# Computed effects of CDR replacements in a nanobody against a YdaT domain-containing protein

The target was the bacterial toxin YdaT domain-containing protein from Enterobacteriaceae, possibly one domain of it: MEFNFNLIKQTLLTFAAEKGQAYAANKIAEEYIALGGTALRLVAGKTWNNEQNIYHRWIHCDTPLKREKIRQLMPAILTALPRNLSARLVLANSMEYRALQLAKEAVNEAADAYVAATVVDVVSQLNSTPDSLALVLH

The binder was a nanobody, numbered here sequentially along its chain, and its starting sequence was: QVQLVESGGGLVQAGGSLRLSCAASGIPLWYINMAWYRQDPGKQRALVARITGLGKIKYDDSVKGRFTISRDNAKNTVHLQMNSLKPEDTAVYYCNARRGSSTDGYWGQGTQVTVSS

The two are predicted to dock like this:
């Protein structure tokens, strides 16, 4: 599963802006430990260390290692976030969302083809076109 | 609407195997804590197996080595492979989904497992 790391970064920054960066980092670390996480060295109560790892190092996602750290942390991030923020990330990464994006592309391609065909038809049928089609194409 | 639907239960001879499945809709399982519970008549539901959103697995001692919990994120499904079944494994089995350490959770309707001697 590919993650939208830019969206994850912005969501983490929003969480920190709302609750404070130390709180946000510590909440994420607590949920990571509660979920049984061991690969990341996050320690309950080590607020400054957890904050440095998450908000000063890994959040940038600018190397494959940092991206893997965030990928491993995602269950804890989604659990720690307020529901409105976690729902945004879940939707952006869902198989349903990916299917919707493909369907949207298919609709856009069909609409483009229809527009091209309609331009030809409208040019051919000068001066007397009925005004009746507007509401169906949304 | 979150919905959990169990399947795969039934009647099986002692020593046999069953594979329980729990299909989820309305909730993506890949970061959710999933568990199987059993319920005997007149008792509270008891944990059989759990897999966290980070993949940490815990089993009740009575099923270790015989049961295996797994999650298929692509199919949004969790499974319980039940091998070397014993008559005492007879119960209604429930799928449970829970976010993180929260007590908030969802339950399926259950599937009957009956093991005959």
């Amino acid at each position: 599963m590919e993650f939208n790391f830019n969206l994850i970064k912005q969501t983490l920054l929003t969480f920190a802006a709302e609750k404070g960066q130390a709180y946000a980092a510590n909440k994420i670390a607590e949920e990571y430990i509660a979920l049984g996480g061991t690969a990341l060295r996050l320690v309950a109560g080590k607020t400054w260390n957890n904050e440095q790892n998450i908000y000063h190092r890994w959040i940038h996602c600018d190397t494959p290692l940092k991206r893997e750290k965030i990928r491993q942390l995602m269950p804890a991030i989604l659990t720690a976030l307020p529901r409105n923020l976690s729902a945004r990330l879940v939707l952006a990464n869902s198989m349903e969302y990916r299917a919707l994006q493909l369907a949207k592309e298919a609709v856009n391609e069909a609409a483009d083809a229809y527009v091209a065909a309609t331009v030809v038809d409208v040019v051919s049928q000068l001066n007397s076109t009925p005004d009746s089609l507007a509401l169906v194409l949304h | 609407q979150v919905q959990l639907v169990e399947s795969g239960g039934g009647l099986v001879q002692a020593g046999g195997s069953l594979r329980l499945s729990c299909a989820a809709s309305g909730i993506p399982l890949w970061y959710i804590n999933m568990a199987w519970y059993r319920q005997d008549p007149g008792k509270q539901r008891a944990l059989v197996a759990r897999i966290t959103g980070l993949g940490k697995i815990k089993y009740d001692d009575s099923v270790k080595g015989r049961f295996t919990i797994s999650r298929d994120n692509a199919k949004n499904t969790v499974h319980l492979q039940m091998n070397s079944l014993k008559p005492e494994d007879t119960a209604v089995y429930y799928c449970n989904a829970r976010r993180g350490s929260s007590t908030d959770g969802y339950w399926g309707q259950g599937t009957q497992v009956t093991v005959s001697s």

All structures and outcomes below come from a structure prediction model, not from measurement, and real binding may differ.

1. The first mutant combined L54N in CDR2 with G100Y in CDR3. In the parent, here the starting design, L54 lay against Y32, L35 and P75 of the target, while G100 made only slight contact with E31 and T79. The predicted effect was strongly negative. The model no longer placed the binder with confidence, so no new contacts could be read. A likely reason is that asparagine put a polar group where leucine had met a largely hydrophobic surface, though the share of G100Y is unknown. The parent was kept.

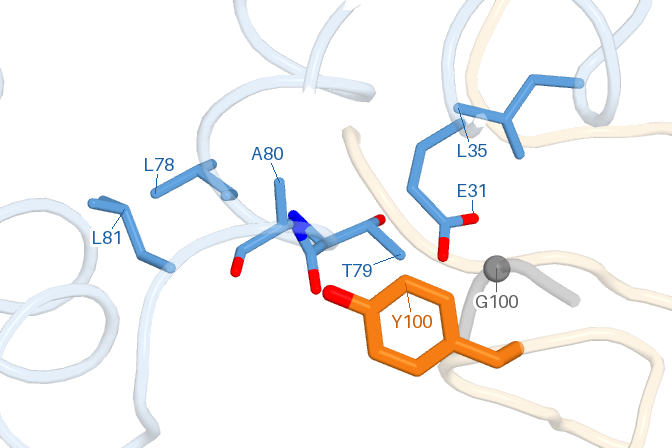
G100Y laid onto the earlier design's pose, near target residues E31, L78 and T79, with the old side chain in gray, the new one in orange and the target's residues in blue. Only one of the repeated predictions is pictured each time, with dashes for its possible hydrogen bonds; the text goes by what most predictions agree on, which may be fewer bonds.

2. The next mutant carried G100D and S101V, neighboring replacements in CDR3. G100 only grazed E31 and T79, whereas S101 formed two hydrogen bonds to E31 on a target helix, one from its backbone and one from its side chain. This was a far poorer predicted binder than the parent. Its placement was uncertain, leaving no dependable contacts to compare. Valine cannot replace the hydrogen bond of the serine side chain, and aspartate brought negative charge toward E31; either could have contributed. The parent stayed unchanged.

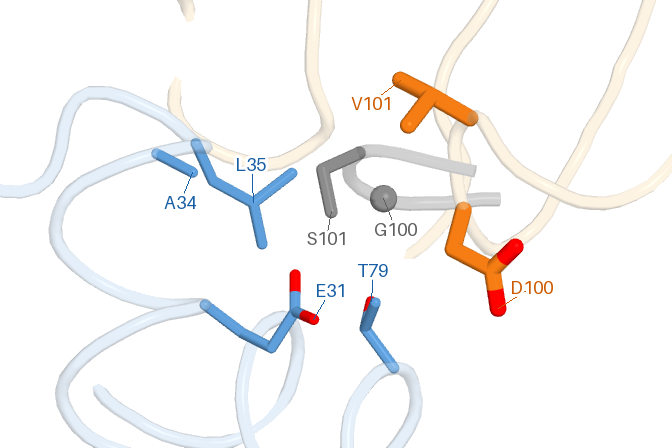
G100D and S101V in CDR3, with target residues E31, A34, L35 and T79.

3. Two adjacent CDR2 positions were then changed together, G53F and L54P. G53 had slight contact with L35 and P75, and L54 sat against Y32, L35 and P75. The pair was predicted to be highly deleterious. No reliable arrangement emerged for either new residue. Phenylalanine is far larger than glycine and may have crowded this close-fitting part of the interface, but the pair does not show which replacement did the damage. The parent was retained.

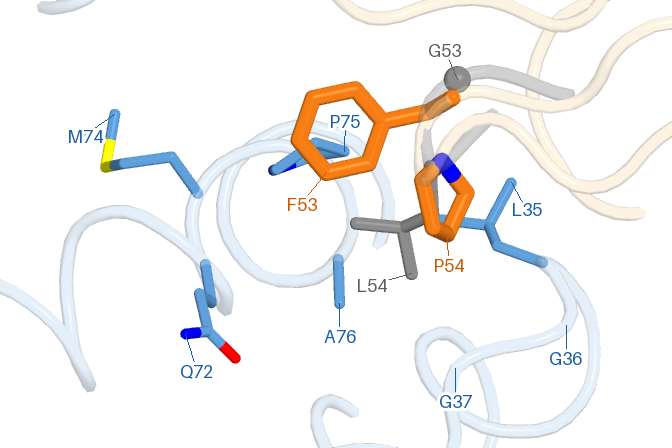
G53F and L54P laid onto the earlier design's pose, near target residues L35, G36 and P75.

4. This mutant joined K56R in CDR2 to G100L in CDR3. K56 rested on G36, in a target loop, and G100 lay at the edge of contact with E31 and T79. By the score, the mutant was greatly inferior to the parent. The predicted pose was too uncertain to show what R56 or L100 would touch. K56R preserved the positive charge, so lost charge is an unlikely cause; the added bulk of leucine at position 100 is a possible one. Neither replacement was carried forward.

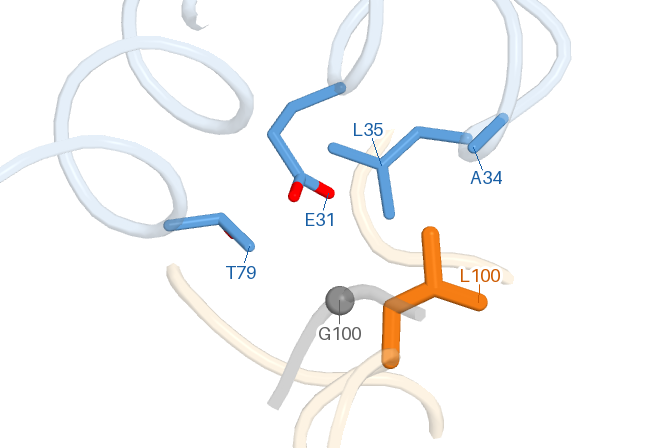
G100L in CDR3, with target residues E31, A34, L35 and T79.

5. Y31M in CDR1 and L54E in CDR2 were tested together. Y31 contacted P75, L78 and V90 on the target's helices, and L54 contacted Y32, L35 and P75. The mutant ranked far below the parent as a predicted binder. Neither new side chain could be assigned contacts with any confidence. Glutamate would have placed a negative charge against a mostly hydrophobic patch, which probably hurt, while the separate effect of losing the aromatic ring at position 31 remained untested. The parent did not change.

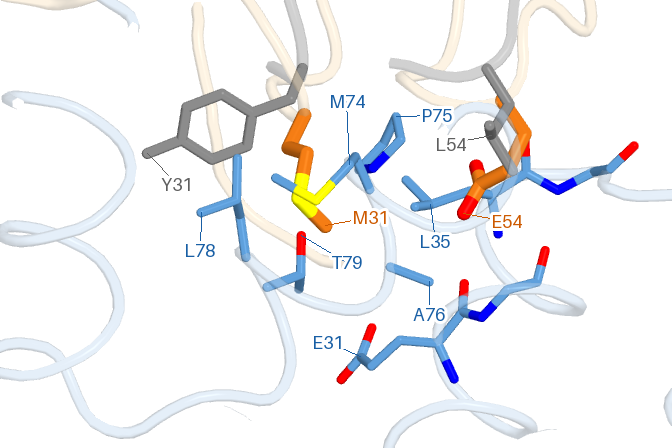
Y31M and L54E laid onto the earlier design's pose, near target residues Y32, L35, P75 and L78.

6. Y31W was made alone, exchanging one aromatic residue of CDR1 for another. The tyrosine had contacted P75, L78 and V90. The replacement was predicted to be neutral. In a somewhat shifted pose, W31 kept P75 and L78 but not V90. Elsewhere, the binder's N33 gained a hydrogen bond to the backbone of A34, and L54 gained one between its own backbone and that of L35. Tryptophan is also large and aromatic, which probably explains why the hydrophobic contact largely survived. With no clear gain, the parent kept Y31.

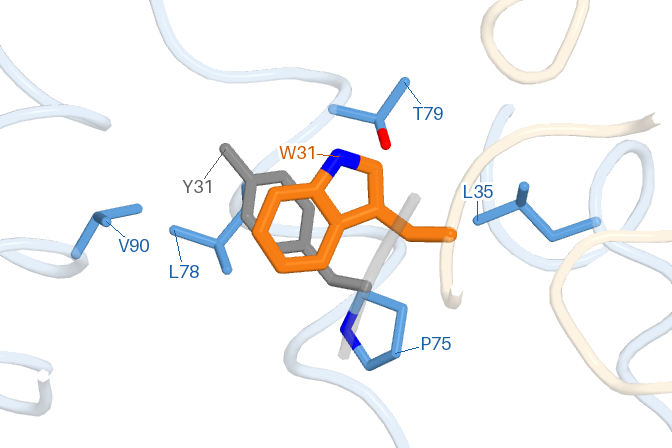
Y31W in CDR1, with target residues P75, L78, T79 and V90.

7. Here L54I in CDR2 was paired with R99K in CDR3. L54 covered Y32, L35 and P75, while R99 came only marginally near T79 and R83. The predicted effect was negative, plainly so but less severe than a collapse in rank. The model gave no trustworthy position for I54 or K99. Both replacements preserved general character, hydrophobic at 54 and positive at 99, so the contacts do not explain the loss. The parent was left as it was.

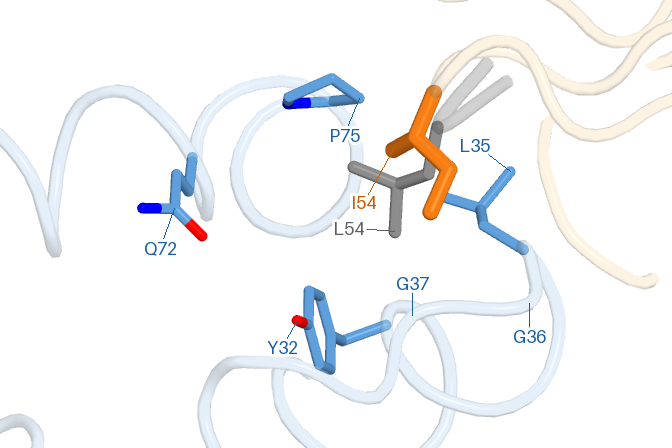
L54I in CDR2, with target residues Y32, L35, Q72 and P75.

8. G53F and L54W put two large aromatic residues side by side in CDR2. The glycine had brushed L35 and P75; the leucine had lain against Y32, L35 and P75. The mutant was a much poorer predicted binder than the parent. Confidence in the placement was lost, and with it any view of new contacts. Both new side chains are bulkier than those they replaced, so crowding is the simplest inference, with no way to divide the blame. The parent remained in place.

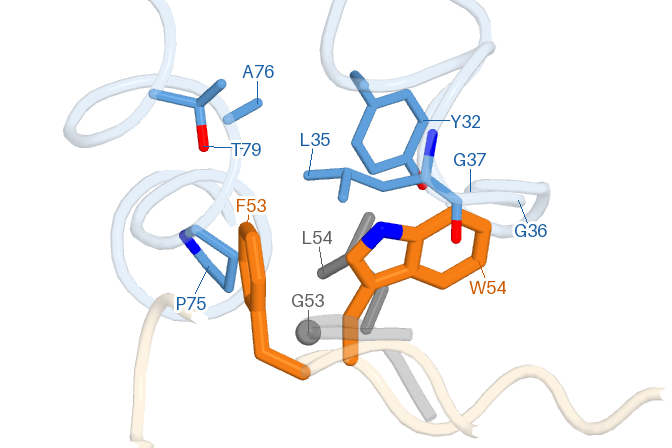
G53F and L54W laid onto the earlier design's pose, near target residues Y32, L35, G36 and P75.

9. T52S was a single, conservative replacement in CDR2. T52 contacted L35 and made a side-chain hydrogen bond to that residue's backbone. The replacement was predicted to be neutral. S52 retained both interactions, although the pose shifted and the binder's Y31 additionally came against T79. Serine keeps the hydroxyl group of threonine, which fits the small change in rank. The parent kept T52.

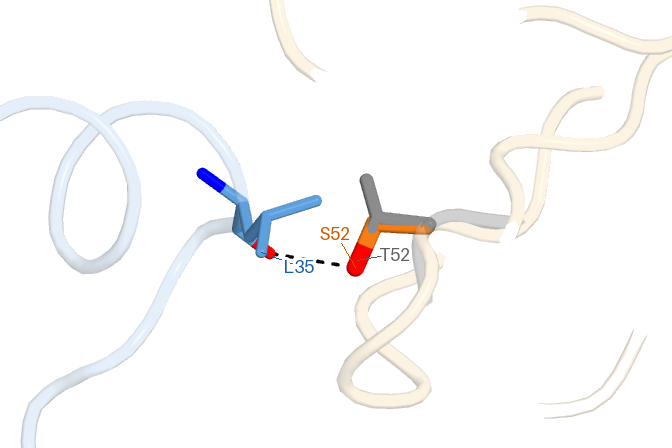
T52S, with the old binder laid onto the new pose, beside target residue L35.

10. L54V was combined with R99K. As before, L54 met Y32, L35 and P75, and R99 was at the fringe of T79 and R83. The mutant was inferior by the score, by a plain margin. Its predicted pose was not firm enough to list contacts for V54 or K99. Valine is hydrophobic but smaller than leucine, so it may have filled the patch less fully; R99K could equally have contributed. Neither replacement entered the parent.

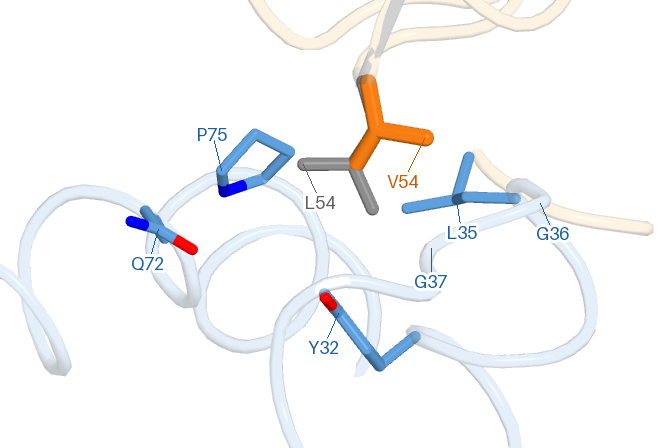
L54V in CDR2, with target residues Y32, L35, Q72 and P75.

11. L54V was next joined to S101D in CDR3. L54 held its hydrophobic contacts with Y32, L35 and P75, and S101 its two hydrogen bonds to E31. The combination was predicted to be strongly deleterious. No settled binding arrangement was found. Aspartate would have faced the negatively charged E31, and that repulsion is a plausible cause, though the loss cannot be separated from L54V. The parent was again kept.

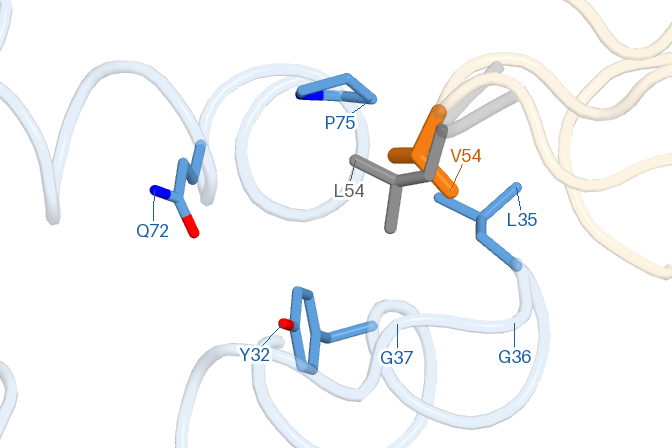
L54V laid onto the earlier design's pose, near target residues Y32, L35, G36 and P75.

12. P28E and Y31W were introduced together in CDR1. P28 touched V90, and Y31 touched P75, L78 and V90. This was a better predicted binder than the parent. In a shifted pose, E28 contacted S94 and hydrogen-bonded to it, while W31 held all three of the tyrosine's partners. Because Y31W alone had been neutral, the new polar contact of E28 may account for the gain, but P28E was not tested by itself. Both replacements were carried forward.

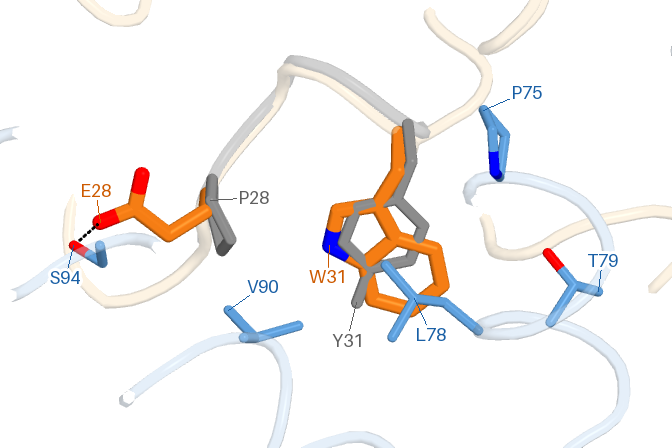
P28E and Y31W in CDR1, with target residues P75, L78, V90 and S94.

13. The new parent received S101R and S102D in CDR3. In its pose S101 only skimmed E31, and S102 had no steady contact with the target. The predicted effect was positive. R101 formed a salt bridge with E31 and lay against A34, despite having the like-charged K27 nearby; D102 formed a salt bridge with R83. The binder's R99 also gained contact with R83 and hydrogen bonds to the backbones of L78 and L81. Matching opposite charges probably helped, without showing which replacement mattered more. Both joined the parent.

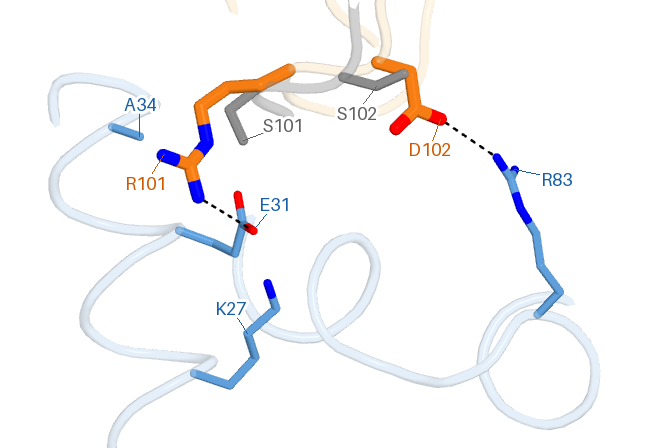
S101R and S102D in CDR3, with target residues K27, E31, A34 and R83.

14. G55D was made alone in CDR2, where G55 had no steady contact with the target. The replacement was predicted to be beneficial. D55 had no steady contact either, so the interface offers no direct explanation for the improvement. G55D was added to the parent.

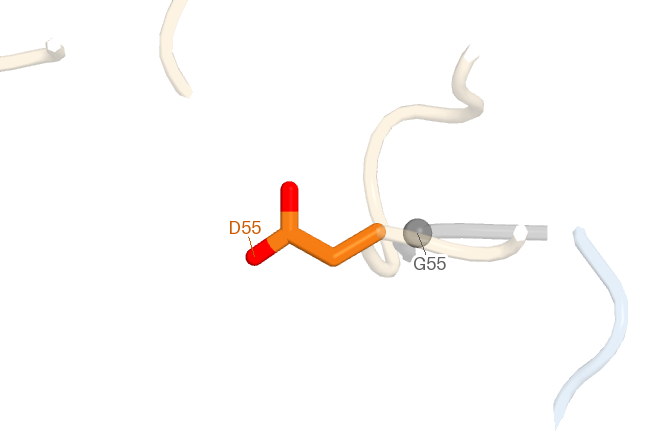
G55D in CDR2, with no target residue close enough to be drawn.

15. T52R was tested alone in CDR2. The parent's T52 still contacted L35 and hydrogen-bonded to its backbone through the side chain. The mutant was a far poorer predicted binder. The model could not place it reliably. Arginine is much larger than threonine, carries a charge and lacks the hydroxyl, so a poor fit beside L35 is likely. The parent kept T52.

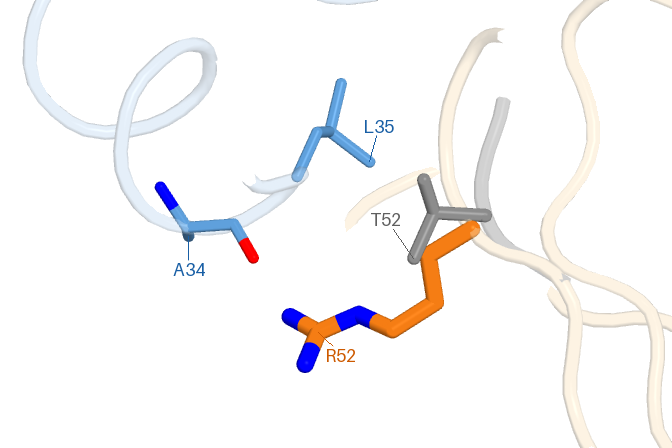
T52R laid onto the earlier design's pose, near target residues A34 and L35.

16. T52I and K56R were combined in CDR2. T52 made its contact and hydrogen bond at L35, and K56 lay against G36. By the score, this mutant was vastly inferior to the parent. No dependable contacts remained to describe. Isoleucine cannot make the hydroxyl hydrogen bond, a likely handicap, but K56R may also have contributed. The parent was unchanged.

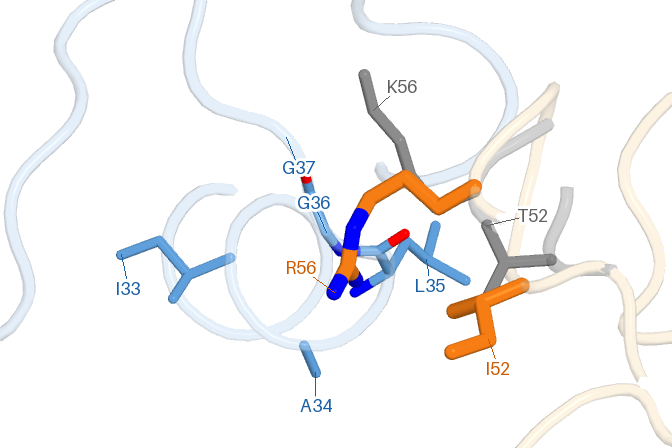
T52I and K56R laid onto the earlier design's pose, near target residues A34, L35 and G36.

The best design overall was the parent that emerged from the fourteenth trial, carrying P28E, Y31W, G55D, S101R and S102D. It was a far better predicted binder than the starting design, and its modelled interface was confident. Its sequence was: QVQLVESGGGLVQAGGSLRLSCAASGIELWWINMAWYRQDPGKQRALVARITGLDKIKYDDSVKGRFTISRDNAKNTVHLQMNSLKPEDTAVYYCNARRGRDTDGYWGQGTQVTVSS

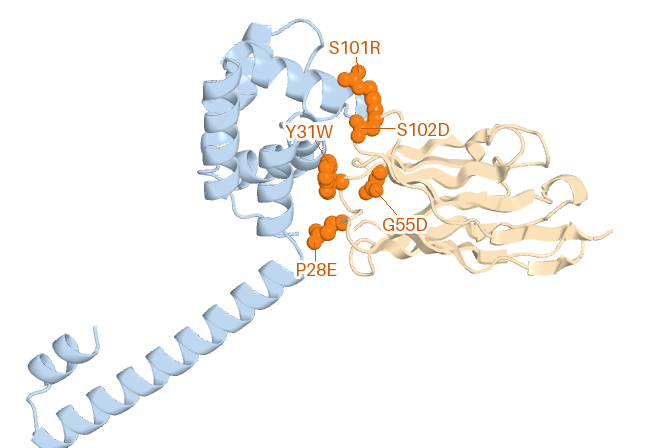
The whole final complex, with the target in pale blue, the binder in pale orange and the side chains that differ from the start as orange spheres.

For this target, the predictions favored a hydrophobic core flanked by well-matched charges. In the final pose, W30 lay against M1, F3, M74 and L78, and W31 against P75, L78 and V90. A large aromatic residue suited position 31: tyrosine and tryptophan ranked alike when exchanged alone. Leucine was the favored choice at 54, against Y32, L35 and P75. Polar, charged, bulkier and even similar hydrophobic replacements all accompanied losses, but always alongside a second replacement.

At position 52, the predictions favored a small side chain with a hydroxyl group to reach the backbone of L35. Serine was tolerated, arginine was not, and isoleucine failed in a pair. Glycine at 53 and 100 and lysine at 56 were best left alone, a cautious lesson because their replacements were never tested singly.

In CDR3, the favored pattern was positive charge at 101 toward E31 and negative charge at 102 toward R83. Aspartate at 101 is best avoided, although its one trial also changed L54. Glutamate at 28 came with a gain, but its contact with S94 was not among those of the final pose. Aspartate at 55 was favored for reasons the contacts do not reveal.